# Side-chain replacements in an antibody Fv against a CFEM domain protein

The target is an extracellular membrane CFEM domain-containing protein from sordariomyceta.

Target sequence: MKFIYFGILLAATTAYACGDNAYRCKNPDKSVSEEWDATHKICNNLKEDDCYCSHWAEYYCDPYGDNIQKFKDQCEDQGENWYWNEC

Starting heavy chain (HC) and light chain (LC), each numbered sequentially: VH: QVQLVQSGAEVKKPGSSVKVSCKASGYTFTKYPISWVRQAPGQGLEYLGIINPENLITNYNEKFKGRVTITADKSTSTAYMELSSLRSEDTAVYYCARWPESESPKVKQSDVWGQGTMVTVSS VL: DVVMTQSPLSLPVTLGQPASISCRSSQSLLRSDGNNSLYWFQQRPGQSPRRLIYKASNLDSGVPDRFSGSGSGTDFTLKISRVEAEDVGVYYCMQAHQGPPTFGQGTKLEIK

Structure prediction before any mutation:
């Protein structure tokens, strides 16, 4: 899935279910759309796929190997209040 | 301060439906998912489902086989849980909850629970 | 579903003495990142639940340090080093590794 989310849910129905090591960028000062934009951008740059997290009802990045830590680091590198959560 | 306030207790007959409300305040409602959990008398806690208020996507515990419907109204910052085809074993306290998303060492948050809504199903 | 089994189900304790609650899961809760998706909740009489421990061993903010969690895989323990009157209530473990999240039966801690 390579869509930037703009409130269009139909594109999201093609994402596969997240497994064990799926992550999403978070910032308490940003909208859900801004958090997704950050998540999706980092995920695409790492050449990893989106997945759907049924535990949190949100879309996540599904990184593998060394890209797990790279994703986490890149979320935090965006600024002071950026962090990540797991599925 | 962050709060979830639920609607009042209800007494229902078998076969009817109940809809419990959960009004959020003190934070941006669309920012965090809301989960629903119940507790039957003398029993433990049981997960019902979750809603993301931004996109209205839900996920349900399969045990309830389409009897549970969870919705949200962004304009009133209120989530709802409806349970249909009620049976006596559905008698329980129903809670809404916002789980902490900050399990990262960088940000710490507490879970937030509603006060609970007693639903009694009796003939 | 993952079955969570607690023991004991009833735990009478003398004030100031330690308490220990066991939780066993029917499947491993160990994630590939080394964390366990195991959580402990406290429910005081007449109150909503409150999370005490996340990821098996991490104390939530505001939880007294007399509480501790340990274990990995399928076997987990909540300990209270010195029980206080305010600790009366029911304690639940919960897994969030496999959907749906599931809870143990609860352990009722009472002062004897």
């Amino acid at each position: 899935m390579k869509f930037i989310y703009f409130g269009i849910l139909l594109a999201a129905t093609t994402a596969y279910a997240c497994g064990d090591n799926a992550y999403r960028c978070k910032n308490p000062d940003k909208s859900v759309s801004e958090e997704w934009d950050a998540t999706h951008k980092i995920c695409n740059n790492l050449k990893e796929d989106d997945c759907y997290c049924s535990h949190w009802a949100e879309y996540y990045c599904d990184p593998y190997g060394d890209n797990i830590q790279k994703f986490k680091d890149q979320c935090e590198d965006q600024g002071e209040n950026w962090y990540w959560n797991e599925c | 301060q962050v709060q979830l306030v639920q609607s009042g207790a209800e007494v229902k007959k078998p076969g009817s439906s109940v809809k419990v409300s959960c009004k959020a305040s003190g934070y941006t409602f669309t920012k965090y998912p809301i989960s629903w959990v119940r507790q039957a008398p003398g029993q433990g806690l049981e997960y019902l489902g979750i809603i993301n208020p931004e996109n209205l996507i839900t996920n349900y515990n399969e045990k309830f086989k389409g009897r549970v419907t969870i919705t949200a109204d962004k304009s009133t910052s209120t989530a709802y849980m409806e349970l249909s085809s009620l049976r006596s074993e559905d008698t329980a306290v129903y809670y809404c909850a916002r789980w902490p998303e900050s399990e990262s060492p960088k940000v710490k948050q507490s879970d937030v629970w509603g006060q609970g809504t007693m639903v009694t199903v009796s003939s | 579903d993952v079955v969570m089994t607690q023991s004991p189900l009833s735990l009478p304790v003398t004030l100031g003495q330690p308490a220990s609650i066991s939780c066993r899961s029917s499947q491993s809760l160990l994630r590939s990142d080394g964390n366990n998706s195991l959580y402990w909740f406290q429910q005081r009489p007449g109150q909503s639940p409150r999370r005490l421990i996340y990821k098996a061993s991490n104390l939530d903010s505001g939880v007294p340090d007399r509480f501790s969690g340990s274990g990995s895989g399928t076997d987990f323990t909540l300990k209270i080093s010195r029980v206080e009157a305010e600790d009366v209530g029911v304690y639940y473990c919960m897994q969030a590794h496999q959907g749906p999240p599931t809870f143990g039966q609860g352990t009722k801690l009472e002062i004897k």

All structures and binding outcomes here are computed, and none has been measured.

## 1. HC E101P

In the starting design, our first baseline, HC Glu101 of CDR-H3 forms a salt bridge with target Lys26 and lies near the like-charged target Glu58. Proline is predicted to be deleterious. The mutant cannot be placed reliably on the target, perhaps because proline removes the charge and constrains the loop.

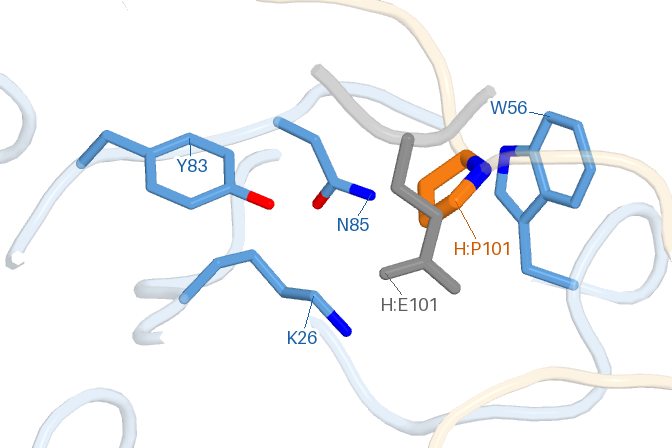
HC E101P, old side chain gray and new one orange, with target Lys26, Trp56, Tyr83 and Asn85 in blue. In every panel, a dashed line is a polar contact in that particular model; the text follows the consensus of the predictions, so the two can differ.

## 2. LC S32H

LC Ser32 in CDR-L1 hydrogen-bonds to target Asp20 and Asn21. The histidine mutant is expected to be a weaker binder. Its binding geometry is uncertain, but a bulky ring may not fit where the small hydroxyl does.

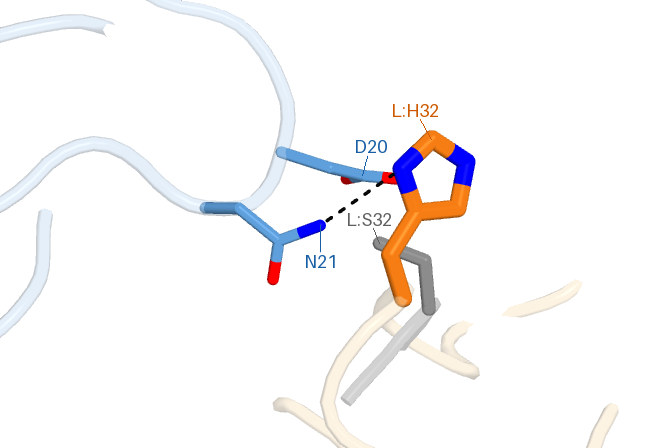
LC S32H beside target Asp20 and Asn21.

## 3. HC K31V

HC Lys31 in CDR-H1 pairs with target Glu35 and hydrogen-bonds to the target backbone at Asn27 and Lys30. Valine is predicted to be deleterious. No dependable complex emerges, plausibly because a short hydrocarbon side chain can make none of these polar interactions.

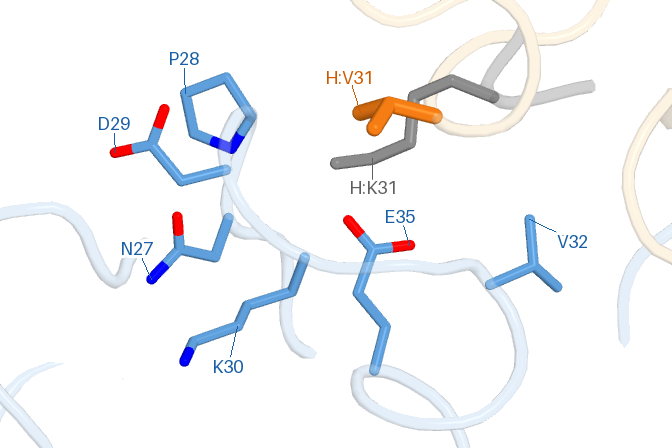
HC K31V with target Asn27, Lys30 and Glu35.

## 4. HC N55E + HC E101P

HC Asn55 in CDR-H2 only grazes target Ala57, while HC Glu101 pairs with target Lys26. Replacing both is expected to give a weaker binder. The docking is unresolved, as with proline alone, so this says little about glutamate at HC position 55.

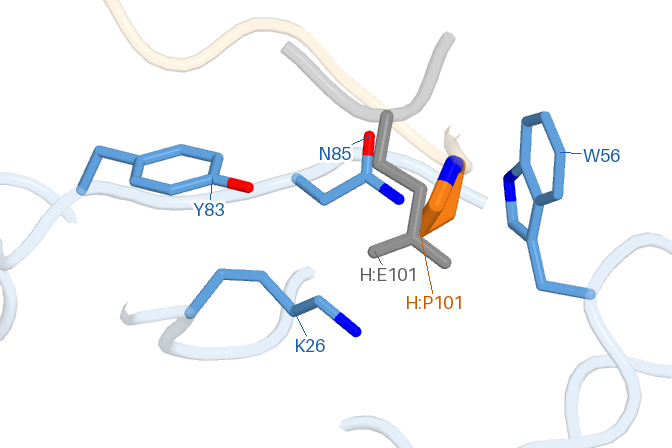
HC E101P near target Lys26, Trp56, Tyr83 and Asn85.

## 5. HC N52K + HC E103D

HC Asn52 in CDR-H2 rests against target Ala57 and hydrogen-bonds to its backbone, while HC Glu103 in CDR-H3 sits near the like-charged target Glu86. The pair is predicted to be deleterious and yields no trustworthy structure. Lysine may disrupt a close polar fit, though either replacement could be responsible.

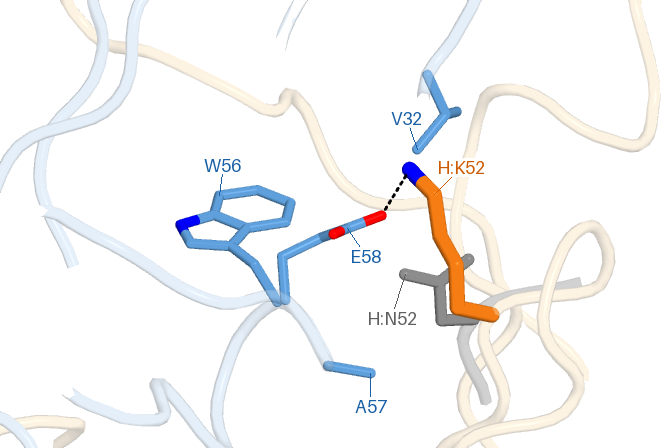
HC N52K among target Val32, Trp56, Ala57 and Glu58.

## 6. HC N59V

HC Asn59 in CDR-H2 lies against target Ser54. With valine, the Fv is expected to be a weaker binder. The model settles on no clear arrangement, so contacts cannot explain the loss.

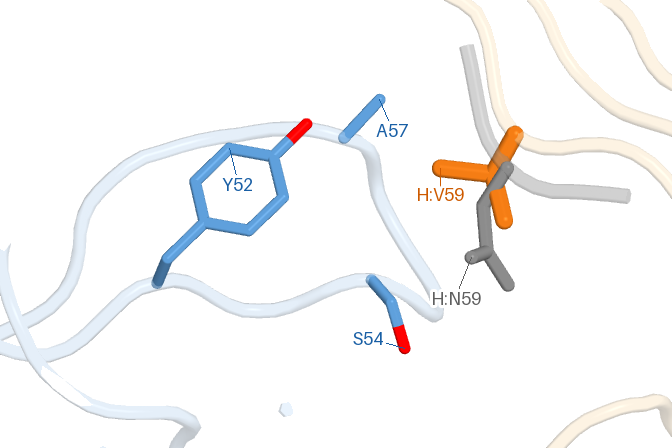
HC N59V with target Tyr52, Ser54 and Ala57.

## 7. HC N55R

HC Asn55, in marginal contact with target Ala57, now becomes arginine. The replacement is predicted to be beneficial and enters the baseline. Arginine lies against target Val32, Trp36 and Glu58, forming a salt bridge with the glutamate. HC Pro33 also gains contact with target Trp56, and HC Ile57 with target Ala57. A long, positive side chain probably exploits a surface that asparagine cannot reach.

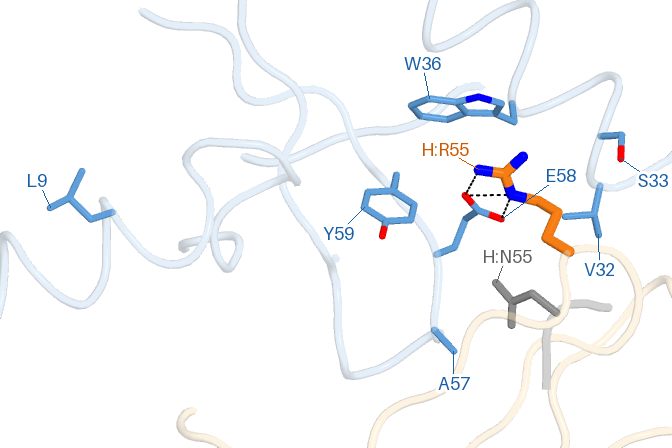
HC N55R with target Val32, Trp36, Ala57 and Glu58.

## 8. HC S104N

HC Ser104 in CDR-H3 touches target Tyr83. The asparagine mutant is expected to be a stronger binder and becomes the baseline. Its partner is unchanged, so the reason is unclear, although a larger side chain may cover more of the aromatic ring.

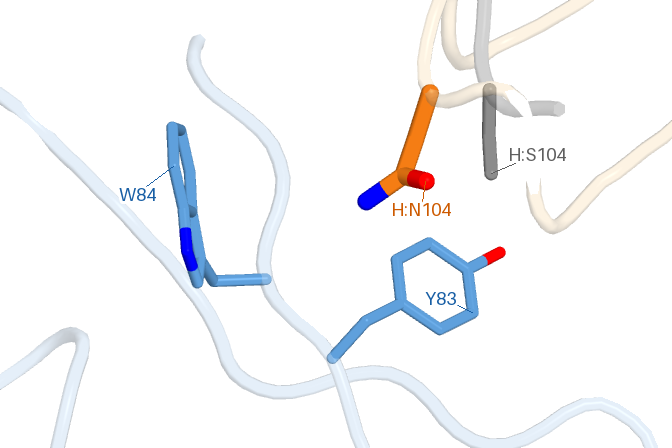
HC S104N beside target Tyr83 and Trp84.

## 9. HC W99Y

HC Trp99 in CDR-H3 packs against target Trp56. Tyrosine is predicted to be deleterious. It keeps that contact, and HC Glu54 even gains a hydrogen bond to the backbone of target Val32. The broader indole ring may simply fit the target tryptophan better.

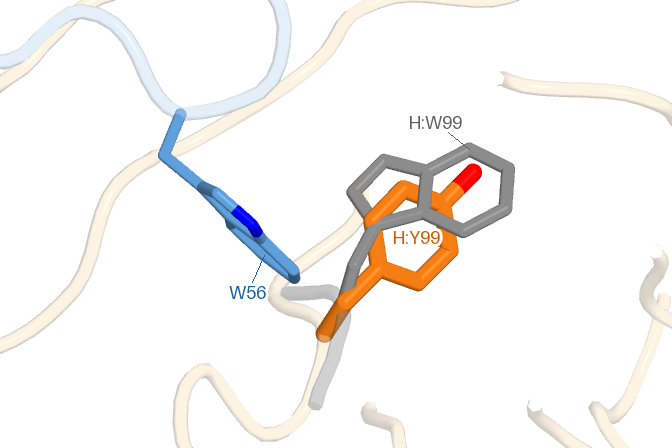
HC W99Y next to target Trp56.

## 10. HC I50V

HC Ile50 in CDR-H2 sits against target Trp56 and Ala57. Shortening it to valine is expected to give a far weaker binder. Valine loses target Trp56 and merely brushes target Ser54, His55 and Ala57. Such a large cost for one carbon suggests that snug hydrophobic packing matters here.

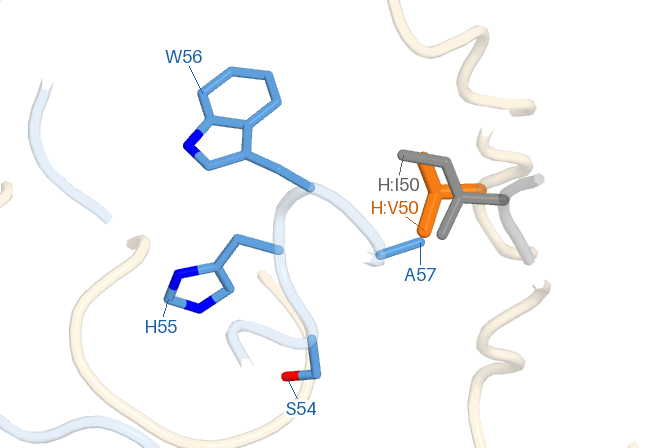
HC I50V with target Ser54, His55, Trp56 and Ala57.

## 11. LC S32G

LC Ser32 hydrogen-bonds to target Asp20 and Asn21 through its hydroxyl, and to Asp20 through its backbone. Glycine is predicted to be deleterious. Only the backbone bond survives, and easing the like-charge approach of LC Asp33 to target Glu86 does not compensate. Together with the histidine mutant, this suggests a need for the small hydroxyl side chain.

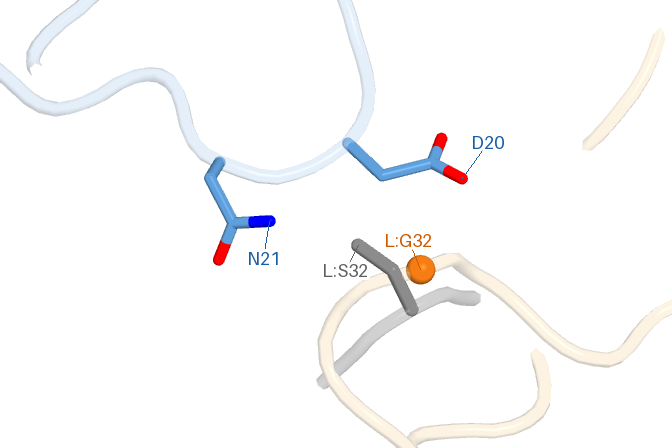
LC S32G beside target Asp20 and Asn21.

## 12. HC I57L + LC A96I

HC Ile57 in CDR-H2 contacts target Tyr52, Ala57 and Tyr59, while the backbone of LC Ala96 in CDR-L3 hydrogen-bonds to target His55. This mutant is expected to be a far stronger binder, and both replacements join the baseline. HC Leu57 keeps the old partners and adds target Glu58, whereas LC Ile96 loses the hydrogen bond and only skims target His55. Leucine's branching may suit this surface better, but neither replacement is tested alone, so the credit remains unassigned.

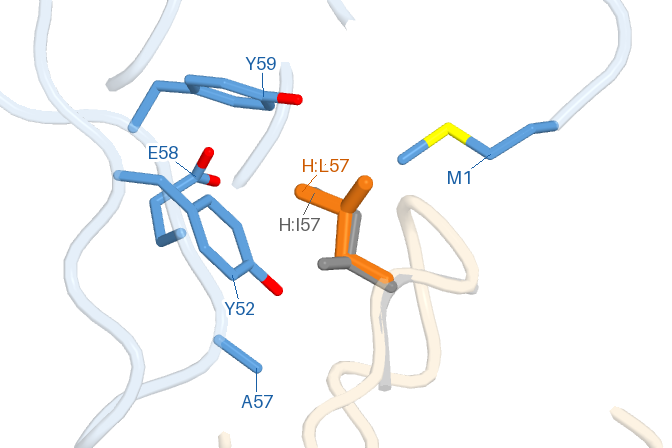
HC I57L with target Tyr52, Ala57, Glu58 and Tyr59.

## 13. HC L57R + LC R31K

HC Leu57 covers target Tyr52, Ala57, Glu58 and Tyr59, and LC Arg31 in CDR-L1 hydrogen-bonds to the target backbone at Asp20 and Cys87. The combination is predicted to be strongly deleterious.

New salt bridges join HC Arg57 to target Glu58 and LC Lys31 to target Glu86, but the contacts with target Tyr52 and Cys87 disappear. HC Ile50 also leaves target Ala57, and HC Asn52 loses its hydrogen bonds to target Ala57 and Glu58. Added charge pairs apparently cannot repay the disturbed fit, though each replacement's share is unknown.

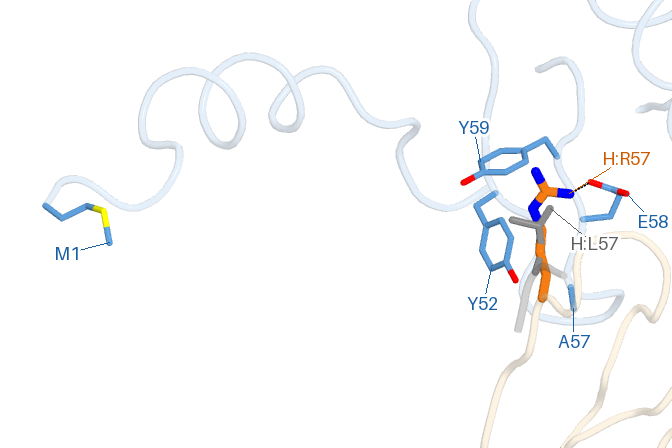
HC L57R with target Tyr52, Ala57, Glu58 and Tyr59.

## 14. HC N104I

HC Asn104 rests on target Tyr83. Isoleucine is predicted to be neutral, and the baseline keeps asparagine. The tyrosine contact persists, while HC Trp99 loses its packing with target Trp56 and HC Lys31 no longer lies near the like-charged target Lys26. These shifts may offset each other, or size may matter more than polarity here.

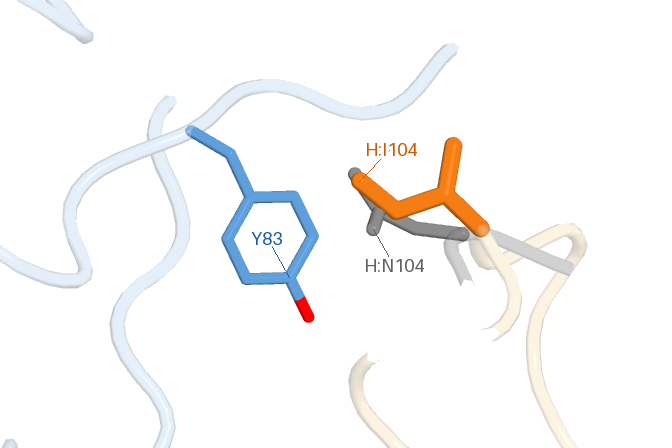
HC N104I next to target Tyr83.

## 15. HC R55D

HC Arg55 touches target Val32 and Trp36 and pairs with target Glu58. Aspartate is expected to make a weaker binder. The packing is gone, and likely repulsion replaces the salt bridge. HC Asn52 also loses target Ala57 and HC Glu101 its bridge to target Arg24, although HC Glu54 gains a hydrogen bond to the backbone of target Val32.

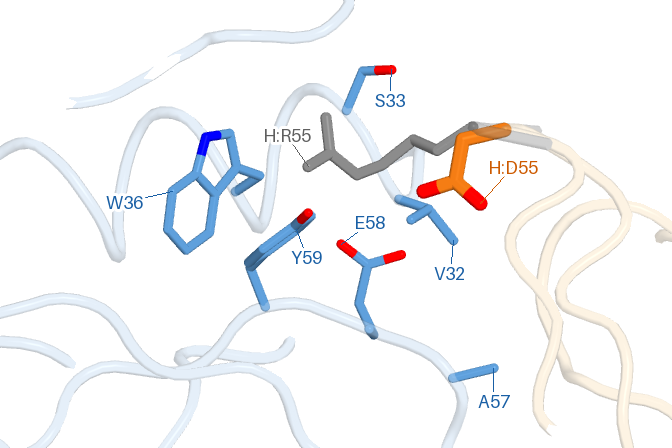
HC R55D with target Val32, Trp36, Ala57 and Glu58.

## 16. HC R55E

The same HC Arg55, partner of target Glu58, becomes glutamate. The replacement is predicted to be deleterious. Longer than aspartate, it reaches target Val32 but still puts negative charge beside target Glu58, which probably costs it. HC Ile50 also loses target Ala57, and HC Glu54 its packing with target Ser33.

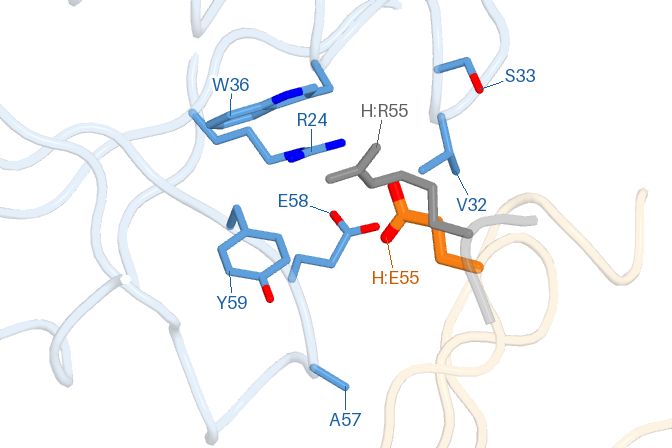
HC R55E with target Val32, Ser33, Trp36 and Glu58.

## 17. HC R55F

HC Arg55, which spans target Val32, Trp36 and Glu58, is exchanged for an uncharged ring. The mutant is expected to be a weaker binder. Phenylalanine settles against target Ile8, Val32 and Ser33, while HC Glu54 and HC Leu57 lose packing with target Ser33 and Glu58, respectively. Bulk alone seems unable to match arginine's combination of reach and positive charge.

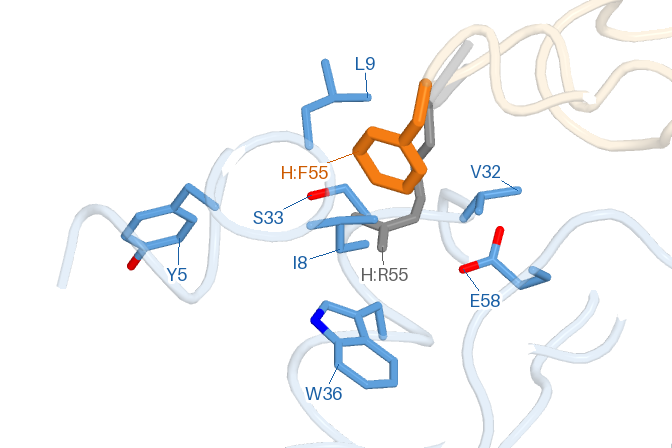
HC R55F with target Ile8, Val32, Ser33, Trp36 and Glu58.

## The resulting design and what the target wants

The best design is mutant 12, carrying HC N55R + HC I57L + HC S104N + LC A96I. Its interface is confidently modelled, and it is expected to be a far stronger binder than the starting Fv.

Final sequence: VH: QVQLVQSGAEVKKPGSSVKVSCKASGYTFTKYPISWVRQAPGQGLEYLGIINPERLLTNYNEKFKGRVTITADKSTSTAYMELSSLRSEDTAVYYCARWPESENPKVKQSDVWGQGTMVTVSS VL: DVVMTQSPLSLPVTLGQPASISCRSSQSLLRSDGNNSLYWFQQRPGQSPRRLIYKASNLDSGVPDRFSGSGSGTDFTLKISRVEAEDVGVYYCMQIHQGPPTFGQGTKLEIK

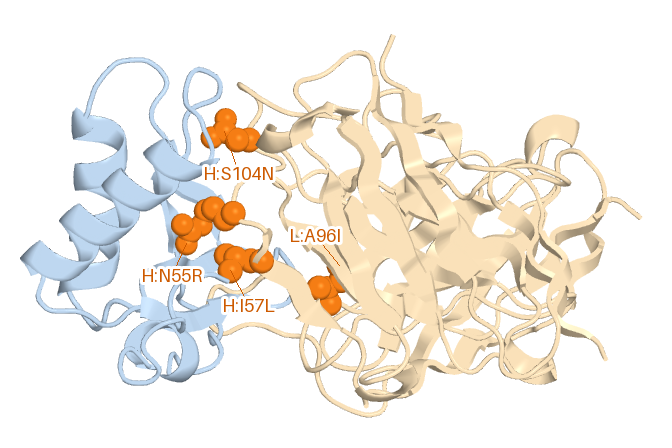
The whole final complex, with the target pale blue, the binder pale orange and side chains that differ from the start as orange spheres.

The predictions favor close hydrophobic packing around target Trp56 and Ala57, supplied by HC Ile50 and HC Trp99. Nearby, they favor a long, positive side chain at HC position 55, where arginine meets target Val32, Trp36 and Glu58. HC Leu57, against target Tyr52 and Tyr59, is favored in combination with LC Ile96. At HC position 104, facing target Tyr83, asparagine is preferred to serine, and isoleucine does about as well.

They also favor keeping the polar anchors: HC Lys31 for target Glu35 and the nearby backbone, HC Glu101 for target Arg24 and Lys26, and LC Ser32 for target Asp20 and Asn21. They argue against shrinking the side chains around target Trp56, placing acids beside target Glu58, introducing proline at HC position 101, and trading established packing and hydrogen bonds for extra salt bridges.